Nanobody variants against Hokovirus HKV1 thioredoxin

The target is a thioredoxin from Hokovirus HKV1, and the starting binder is a 115-residue nanobody.

Target sequence: MYKLVETEEEFEDIVMNGEYDHICINFGTTFCSSCKIFQPIYESVSNMEKYKNIAFLKINMDKVDNVGELYNINKWPTIILLDKGDLKTTYNPYICYDKTLEKFEEYLCILNNDDLVNDSSDDF

Starting design: QVQLVESGGGLVQAGGSLRLSCAASGFTVSRFDMYWYRQAPGKEREWVAAIIRGDGSTEYADSVKGRFTISRDNAKNTVYLQMNSLKPEDTAVYYCYVKFLREYWGQGTQVTVSA

Predicted starting complex, target first:
Amino acid sequence: MYKLVETEEEFEDIVMNGEYDHICINFGTTFCSSCKIFQPIYESVSNMEKYKNIAFLKINMDKVDNVGELYNINKWPTIILLDKGDLKTTYNPYICYDKTLEKFEEYLCILNNDDLVNDSSDDF
Amino acid sequence: QVQLVESGGGLVQAGGSLRLSCAASGFTVSRFDMYWYRQAPGKEREWVAAIIRGDGSTEYADSVKGRFTISRDNAKNTVYLQMNSLKPEDTAVYYCYVKFLREYWGQGTQVTVSA
């Protein structure tokens, strides 16, 4: 499940309370076609059991722009990963319909030392 | 919610020592830079010491180097300021501080150093 973050205060509380070590943030805007295409993939991945220890967030920069400015977000959609509050990496999803989910899951593999994202069965 | 509570202040003679504590709740102290500030009567609040998130590197204002030590106990989620060789000019209210997006201050603890 992903959470729509609607205020700066809400974002700060999530990062600071430490419930999740790994936070994945999807930055988009209201009128972003690529964001609309990526949205169902983001939602699907956020529901997978293997990612239950990742907090999946969604931020609309038209409404909560100061968080995006903190991380220098100027393209959409942009995914960032936080590890214990620190920015680990930034990813701009490649919108290729038949590969977008696979590429996003590959990106998430860099977070997880303890979870099963390292499953070698995903090799081709 | 983020909360910072200082304690350990008091009256001490010059040359003495005090240890201040900052009990934190609502966040993990090792994940954020933590600061001590102080404010003397009629003066602006000034930075005293910092302990950096992660590895716990420390930084000090020139006026306290060699006399003050900032540390933290991650198990107690608490930051300390060990103040040695205290001087009358160290008299101030001491504040614990953290910032991620918003600033958070404790209520302060009074330190008074008599000649």

All structures and outcomes here come from computation, not from experiment. Residues are numbered sequentially along each chain, without an antibody numbering scheme, and every substitution is in the binder.

The starting design lays CDR3 against an acidic target helix. Binder Phe100 and Leu101 cover a hydrophobic patch around target Phe11 and Leu70, while binder Arg102 forms salt bridges with target Glu12 and Asp13. Target Glu12 also hydrogen-bonds to binder Tyr104 and to the backbone at positions 101 and 102. Binder Val2, Phe27, Phe32, Phe100 and Tyr104 gather around target Met16. To one side, binder Arg31 in CDR1 pairs with target Asp21, and binder Arg53 in CDR2 with target Asp86.

1. The R31G+R102H variant shows greatly reduced predicted binding. Binder Arg31 had bridged to target Asp21 and rested against Lys84, and binder Arg102 had bridged to target Glu12 and Asp13. Glycine has no side chain, and histidine is shorter and mostly neutral. The variant cannot be placed reliably, plausibly because charge pairing is lost at two sites together.

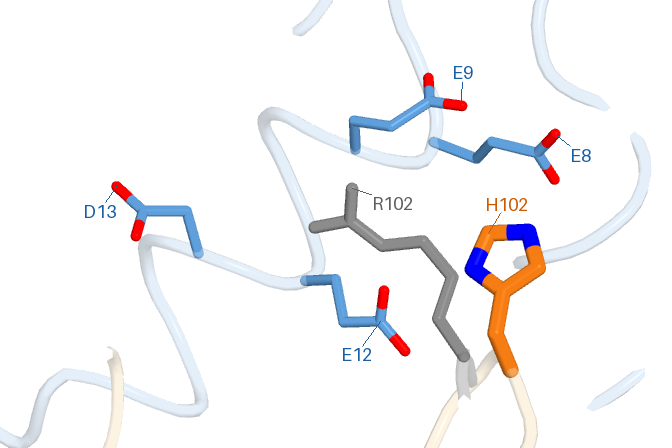
R102H beside target Glu8, Glu9, Glu12 and Asp13, with the old side chain in gray, the new one in orange and target residues in blue. Only one of the repeated predictions is pictured each time, with dashes for its possible hydrogen bonds; the discussion ignores those that don't recur across predictions.

2. With R53N+L101N, the binder likely ranks far below the best design so far, and its position becomes uncertain. Asparagine cannot reproduce the salt bridge from binder Arg53 to target Asp86. At 101 it puts a polar amide where leucine lay against target Phe11 and Leu70. Either change could be responsible.

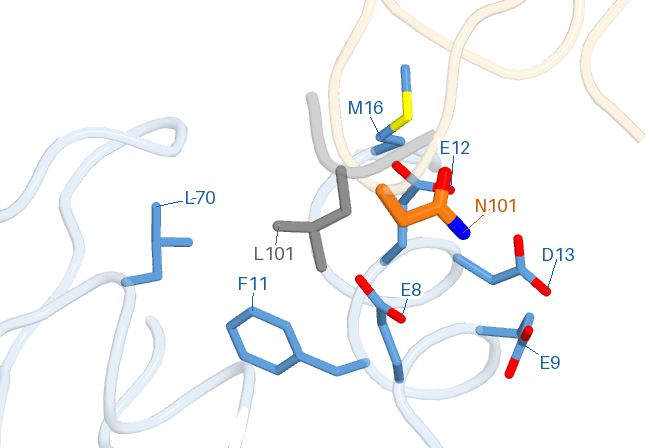
L101N laid onto the earlier design's pose, near target Phe11, Glu12 and Leu70.

3. T28Y+L101R is predicted to destabilize the complex severely, leaving no dependable binding geometry. Binder Thr28 only grazed target Met16, whereas Leu101 was central to the interface. Arginine might seem suited to an acidic helix, but here it probably forces a charge onto the hydrophobic patch. The added bulk at 28 may also contribute.

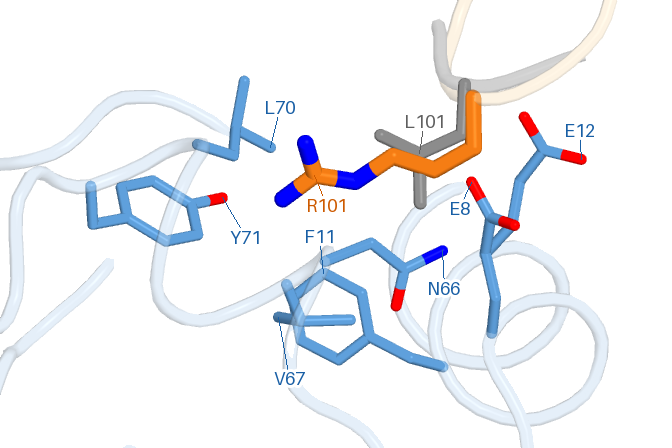
L101R superposed on the earlier design's pose, with target Glu8, Phe11, Glu12 and Leu70.

4. The computed verdict on R31L+F100W is sharply reduced binding. Leucine gives up the salt bridge to target Asp21. Binder Phe100 had touched target Phe11, Glu12, Val15, Met16 and Leu70, and tryptophan may be too large for that space. With no trustworthy model of the complex, this remains an inference.

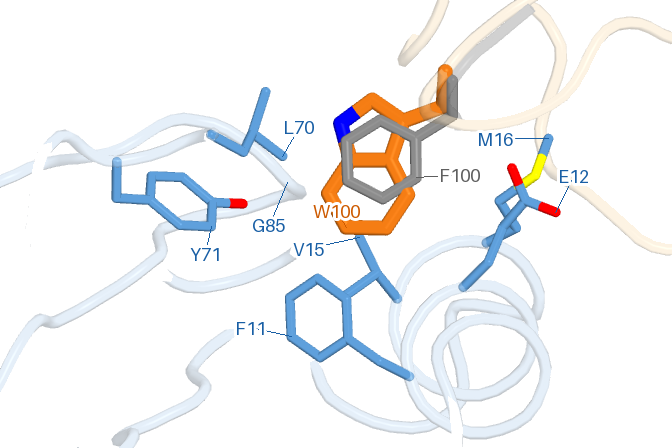
F100W overlaid on the earlier design's pose, among target Phe11, Val15, Met16 and Leu70.

5. For T28V+R31Y, predicted binding holds about steady. Binder Val28 makes a backbone-to-backbone hydrogen bond with target Met16, and binder Phe32 gains contact with target Val15. Tyr31 trades the salt bridge to target Asp21 for a hydrogen bond and lies against target Gly18 and Lys84. The gains appear to offset the lost charge pair, so position 31 need not be positive. The starting design is retained.

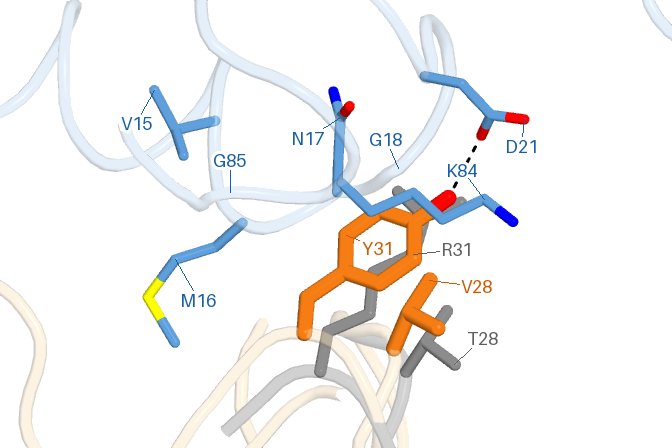
R31Y and T28V beside target Met16, Gly18, Asp21 and Lys84.

6. The G54V+E103D variant shows reduced binding in the prediction, and its placement is unclear. Neither binder Gly54 in CDR2 nor Glu103 in CDR3 had a consistent target contact, so contacts do not explain the result. An effect on loop shape is possible, since valine allows fewer backbone conformations than glycine.

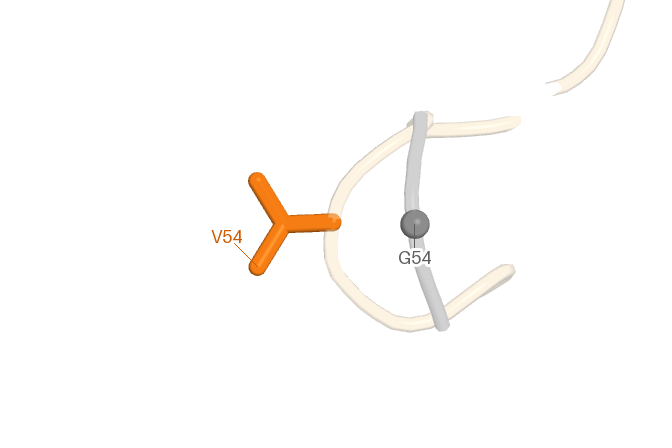
G54V laid onto the earlier design's pose, with no target residue close enough to draw.

7. With R31S+Y104K, the binder is expected to rank below the best design so far. Binder Ser31 makes no lasting contact, giving up target Asp21 and Lys84. Binder Lys104 gains a salt bridge to target Glu12 but loses the tyrosine's hydrogen bond and its packing against Glu12 and Met16. The new charge pair apparently cannot repay the combined losses.

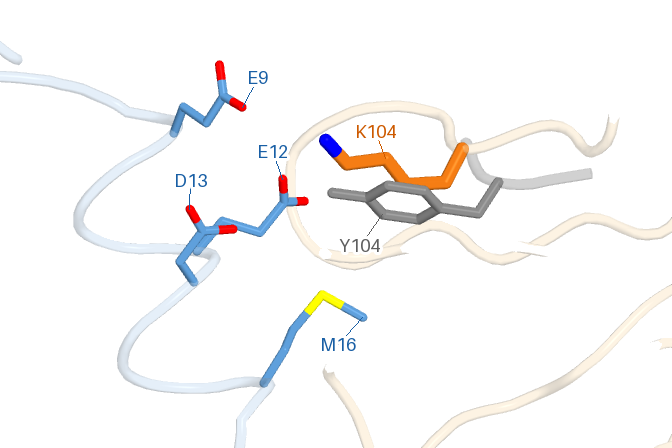
Y104K with target Glu9, Glu12, Asp13 and Met16.

8. F100Y+L101K is computed to destabilize the complex greatly, and no clear docking emerges. Both CDR3 residues covering target Phe11 and Leu70 become more polar, one gaining a hydroxyl and the other a charge. Burying those groups is probably costly, though their effects cannot be separated.

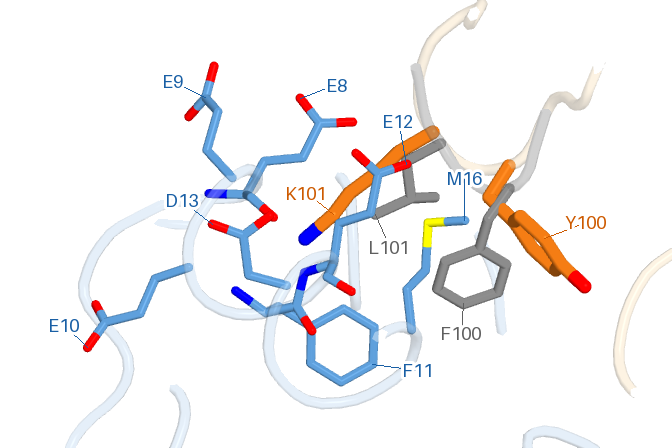
L101K and F100Y superposed on the earlier design's pose, near target Glu8, Phe11, Glu12 and Met16.

9. The predicted verdict on T28A+R102A is reduced binding. Binder Ala28 brushes target Met16 much as threonine did. Ala102 keeps the backbone hydrogen bond to target Glu12 but loses both salt bridges and the packing against Glu9 and Glu12. Since the contacts change at 102, the missing arginine is the likelier cause.

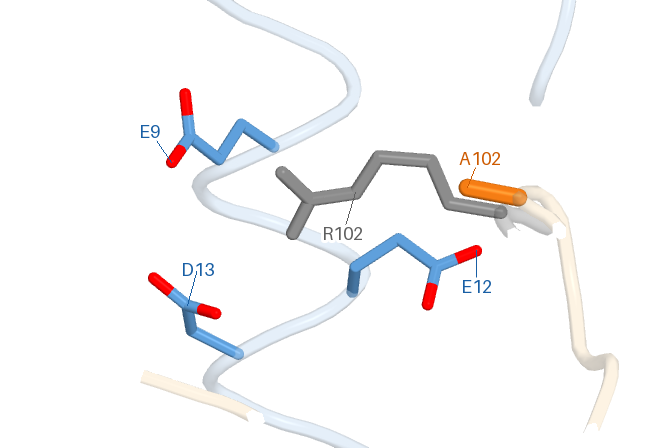
R102A facing target Glu9, Glu12 and Asp13.

10. For R53K+R102D, modelled binding is much worse, with no reliable placement. Lysine keeps the positive charge that paired binder position 53 with target Asp86, although with less reach. Aspartate at 102 reverses the charge facing target Glu9, Glu12 and Asp13, making repulsion a plausible explanation.

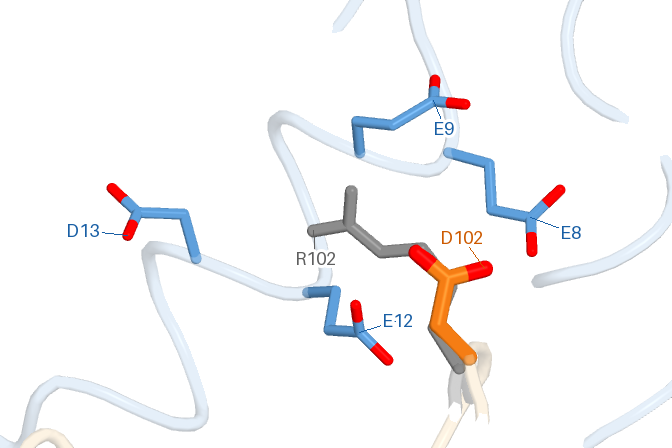
R102D beside target Glu8, Glu9, Glu12 and Asp13.

11. The F100L+Y104L variant shows a large drop in predicted binding, and its orientation is unresolved. Two binder rings that flanked target Met16 are removed, along with the hydrogen bond from Tyr104 to target Glu12. Leucine is still hydrophobic, which suggests that shape or hydrogen bonding matters here too.

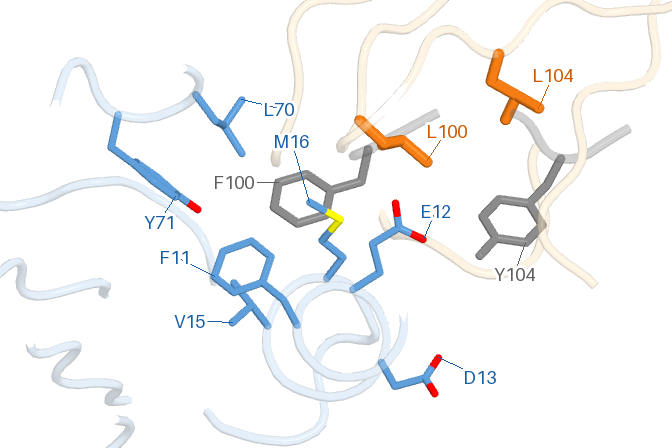
F100L and Y104L around target Phe11, Glu12, Val15 and Met16.

12. With R31Q+F100V, the binder likely falls far below the best design so far and has no well-defined position. Glutamine cannot form the salt bridge to target Asp21. Valine is probably too short to span target Phe11, Val15 and Met16 as binder Phe100 did.

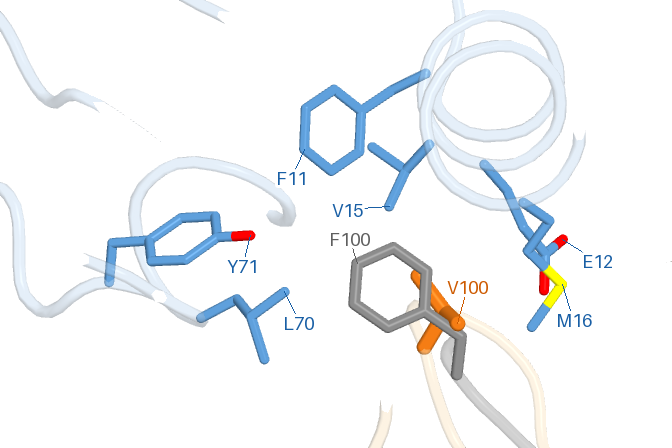
F100V among target Phe11, Val15, Met16 and Leu70.

13. F100Y+L101P is expected to weaken the complex drastically, and the modelled docking is doubtful. Tyrosine again brings a hydroxyl to the hydrophobic patch. Proline constrains CDR3 and lacks a backbone NH, so it could disrupt the hydrogen bond from binder position 101 to target Glu12 as well as the leucine's packing.

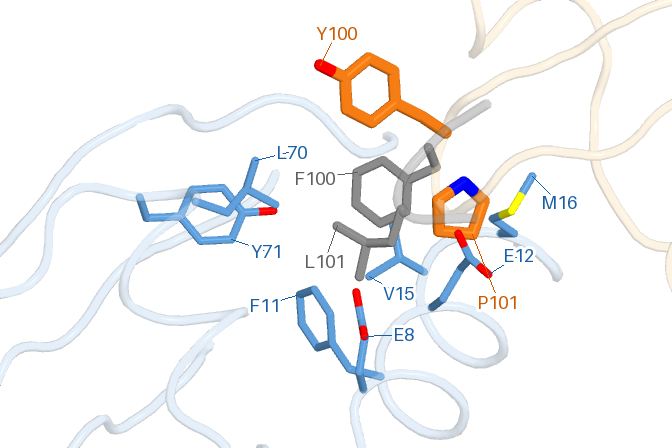
F100Y and L101P overlaid on the earlier design's pose, with target Phe11, Glu12, Met16 and Leu70.

14. The computed verdict on F32V+L101D is greatly reduced binding, without a convincing arrangement of the two proteins. Valine removes the CDR1 ring that touched target Met16. Aspartate puts a negative charge against target Phe11 and Leu70 and close to Glu8 and Glu12, a likely mismatch on both counts.

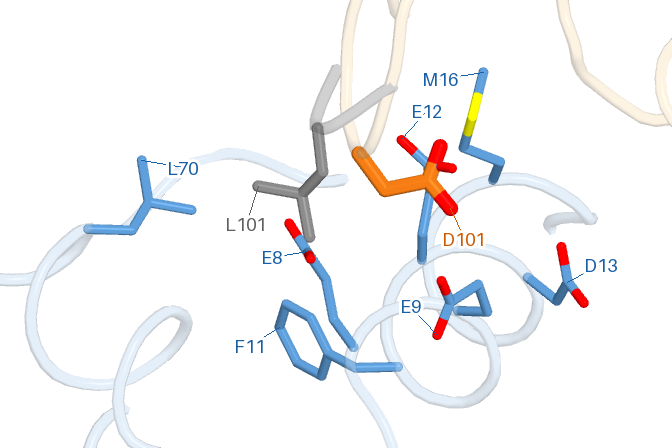
L101D laid onto the earlier design's pose, near target Glu8, Phe11, Glu12 and Leu70.

15. For R53E+L101F, predicted binding worsens steeply, and the binder cannot be located with confidence. Glutamate may repel target Asp86, which binder Arg53 had attracted. Phenylalanine keeps position 101 hydrophobic but may crowd target Phe11 and Leu70. The pair does not show which matters more.

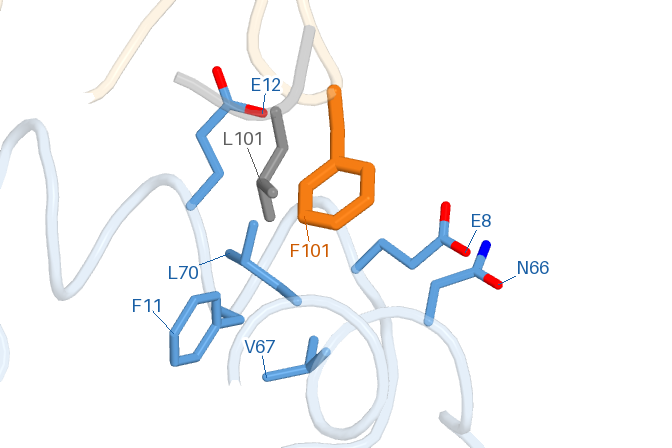
L101F beside target Glu8, Phe11, Glu12 and Leu70.

16. The R53H+L101I variant shows improved predicted binding. Binder His53 replaces the salt bridge to target Asp86 with a hydrogen bond. Ile101 keeps all of leucine's contacts, with target Glu8, Phe11, Glu12 and Leu70, including the backbone hydrogen bond. Isoleucine's similar size and nonpolar character presumably preserve the fit, but the contacts do not explain the gain. Both substitutions are carried forward in the new best design so far.

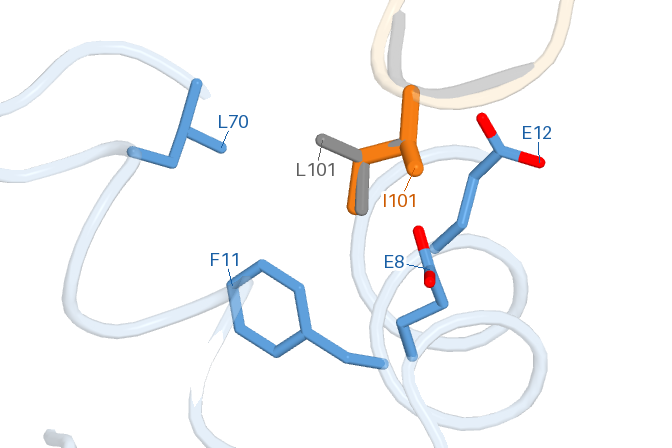
L101I against target Glu8, Phe11, Glu12 and Leu70.

17. With G26R+I101T, the binder is predicted to rank far below the best design so far, and its docking is uncertain. Binder Gly26 lay at the fringe of target Met16 and Asn17, where arginine adds bulk and may strain CDR1. Threonine keeps isoleucine's branching but is smaller and polar, so it probably covers target Phe11 and Leu70 poorly.

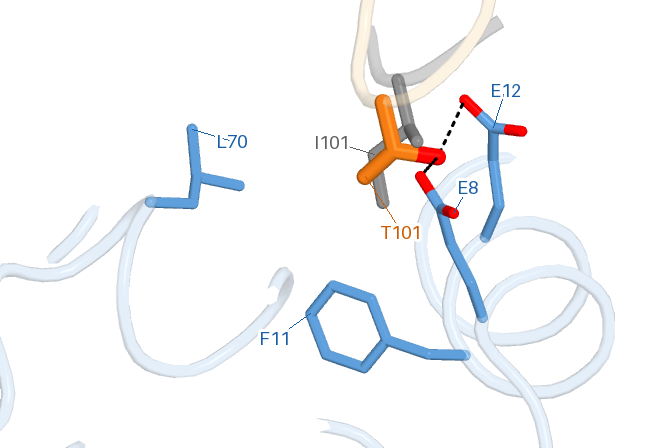
I101T with target Glu8, Phe11, Glu12 and Leu70.

18. T28P+R102M destabilizes the modelled complex. Binder Pro28 now touches target Gly18, and binder Arg31 gains a hydrogen bond to the backbone of target Tyr20. Met102 keeps the packing against target Glu9 and Glu12 and the backbone hydrogen bond, but both salt bridges go, and binder Ile101 loses its packing against Glu12. Together with variant 9, this suggests that position 102 needs charge as well as length.

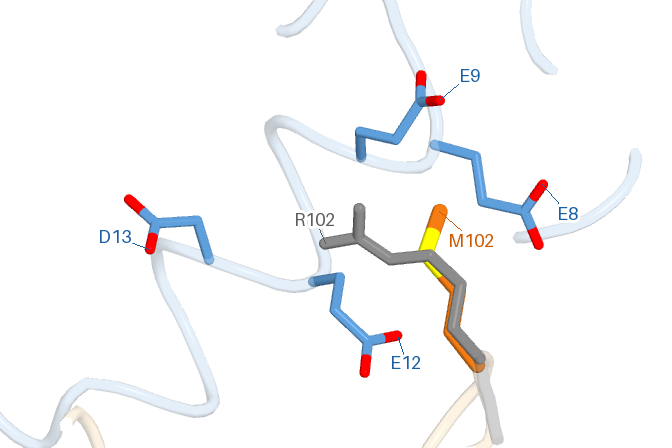
R102M beside target Glu8, Glu9, Glu12 and Asp13.

19. The predicted verdict on T28V+R31W is improved binding. Binder Val28 again makes the backbone hydrogen bond with target Met16. Trp31 gives up the salt bridge and lies against target Gly18, Asp21 and Lys84. Binder His53 adds packing against target Asp86, while binder Phe100 loses touch with target Leu70. The broad indole may cover these loops better than the tyrosine of variant 5, but the background also differs at 53 and 101, so tryptophan alone cannot be credited. Both substitutions are kept.

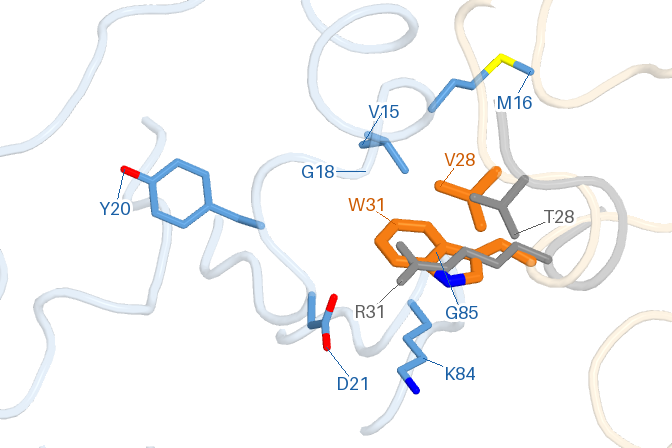
R31W and T28V beside target Met16, Gly18, Asp21 and Lys84.

The best design overall is variant 19, which carries T28V+R31W+R53H+L101I. Its predicted binding is far better than that of the starting design, and its modelled interface is moderately confident.

Final design: QVQLVESGGGLVQAGGSLRLSCAASGFVVSWFDMYWYRQAPGKEREWVAAIIHGDGSTEYADSVKGRFTISRDNAKNTVYLQMNSLKPEDTAVYYCYVKFIREYWGQGTQVTVSA

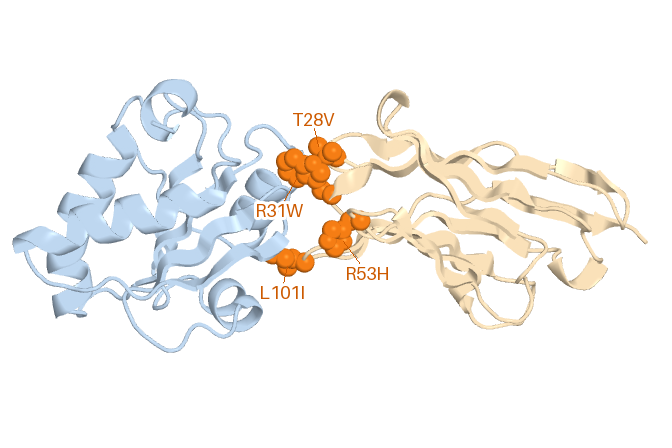
The whole final complex, with the target in pale blue, the binder in pale orange and the side chains that differ from the start as orange spheres.

The predictions favor a binder whose CDR3 matches both the hydrophobic patch and the acidic residues of the target helix. That means phenylalanine at binder position 100 against target Phe11, Val15 and Met16, and isoleucine or leucine at 101 against Phe11 and Leu70. It also means arginine at 102 for target Glu12 and Asp13, and tyrosine at 104 for Glu12 and Met16. Around this core, they favor keeping binder Phe27 and Phe32 against target Met16, and pairing Val28 with a large aromatic at 31 over the target's Gly18, Asp21 and Lys84 loops. Histidine at 53, hydrogen-bonded to target Asp86, does well alongside Ile101.

The predictions disfavor replacing binder Phe100, putting polar, charged, aromatic or proline residues at 101, removing the positive charge at 102, and facing target carboxylates with acidic side chains. Changing binder Gly54 and Glu103 together also fares poorly, despite their lack of consistent contacts. Every variant changes two positions, so each single-residue preference is an inference from the overall pattern.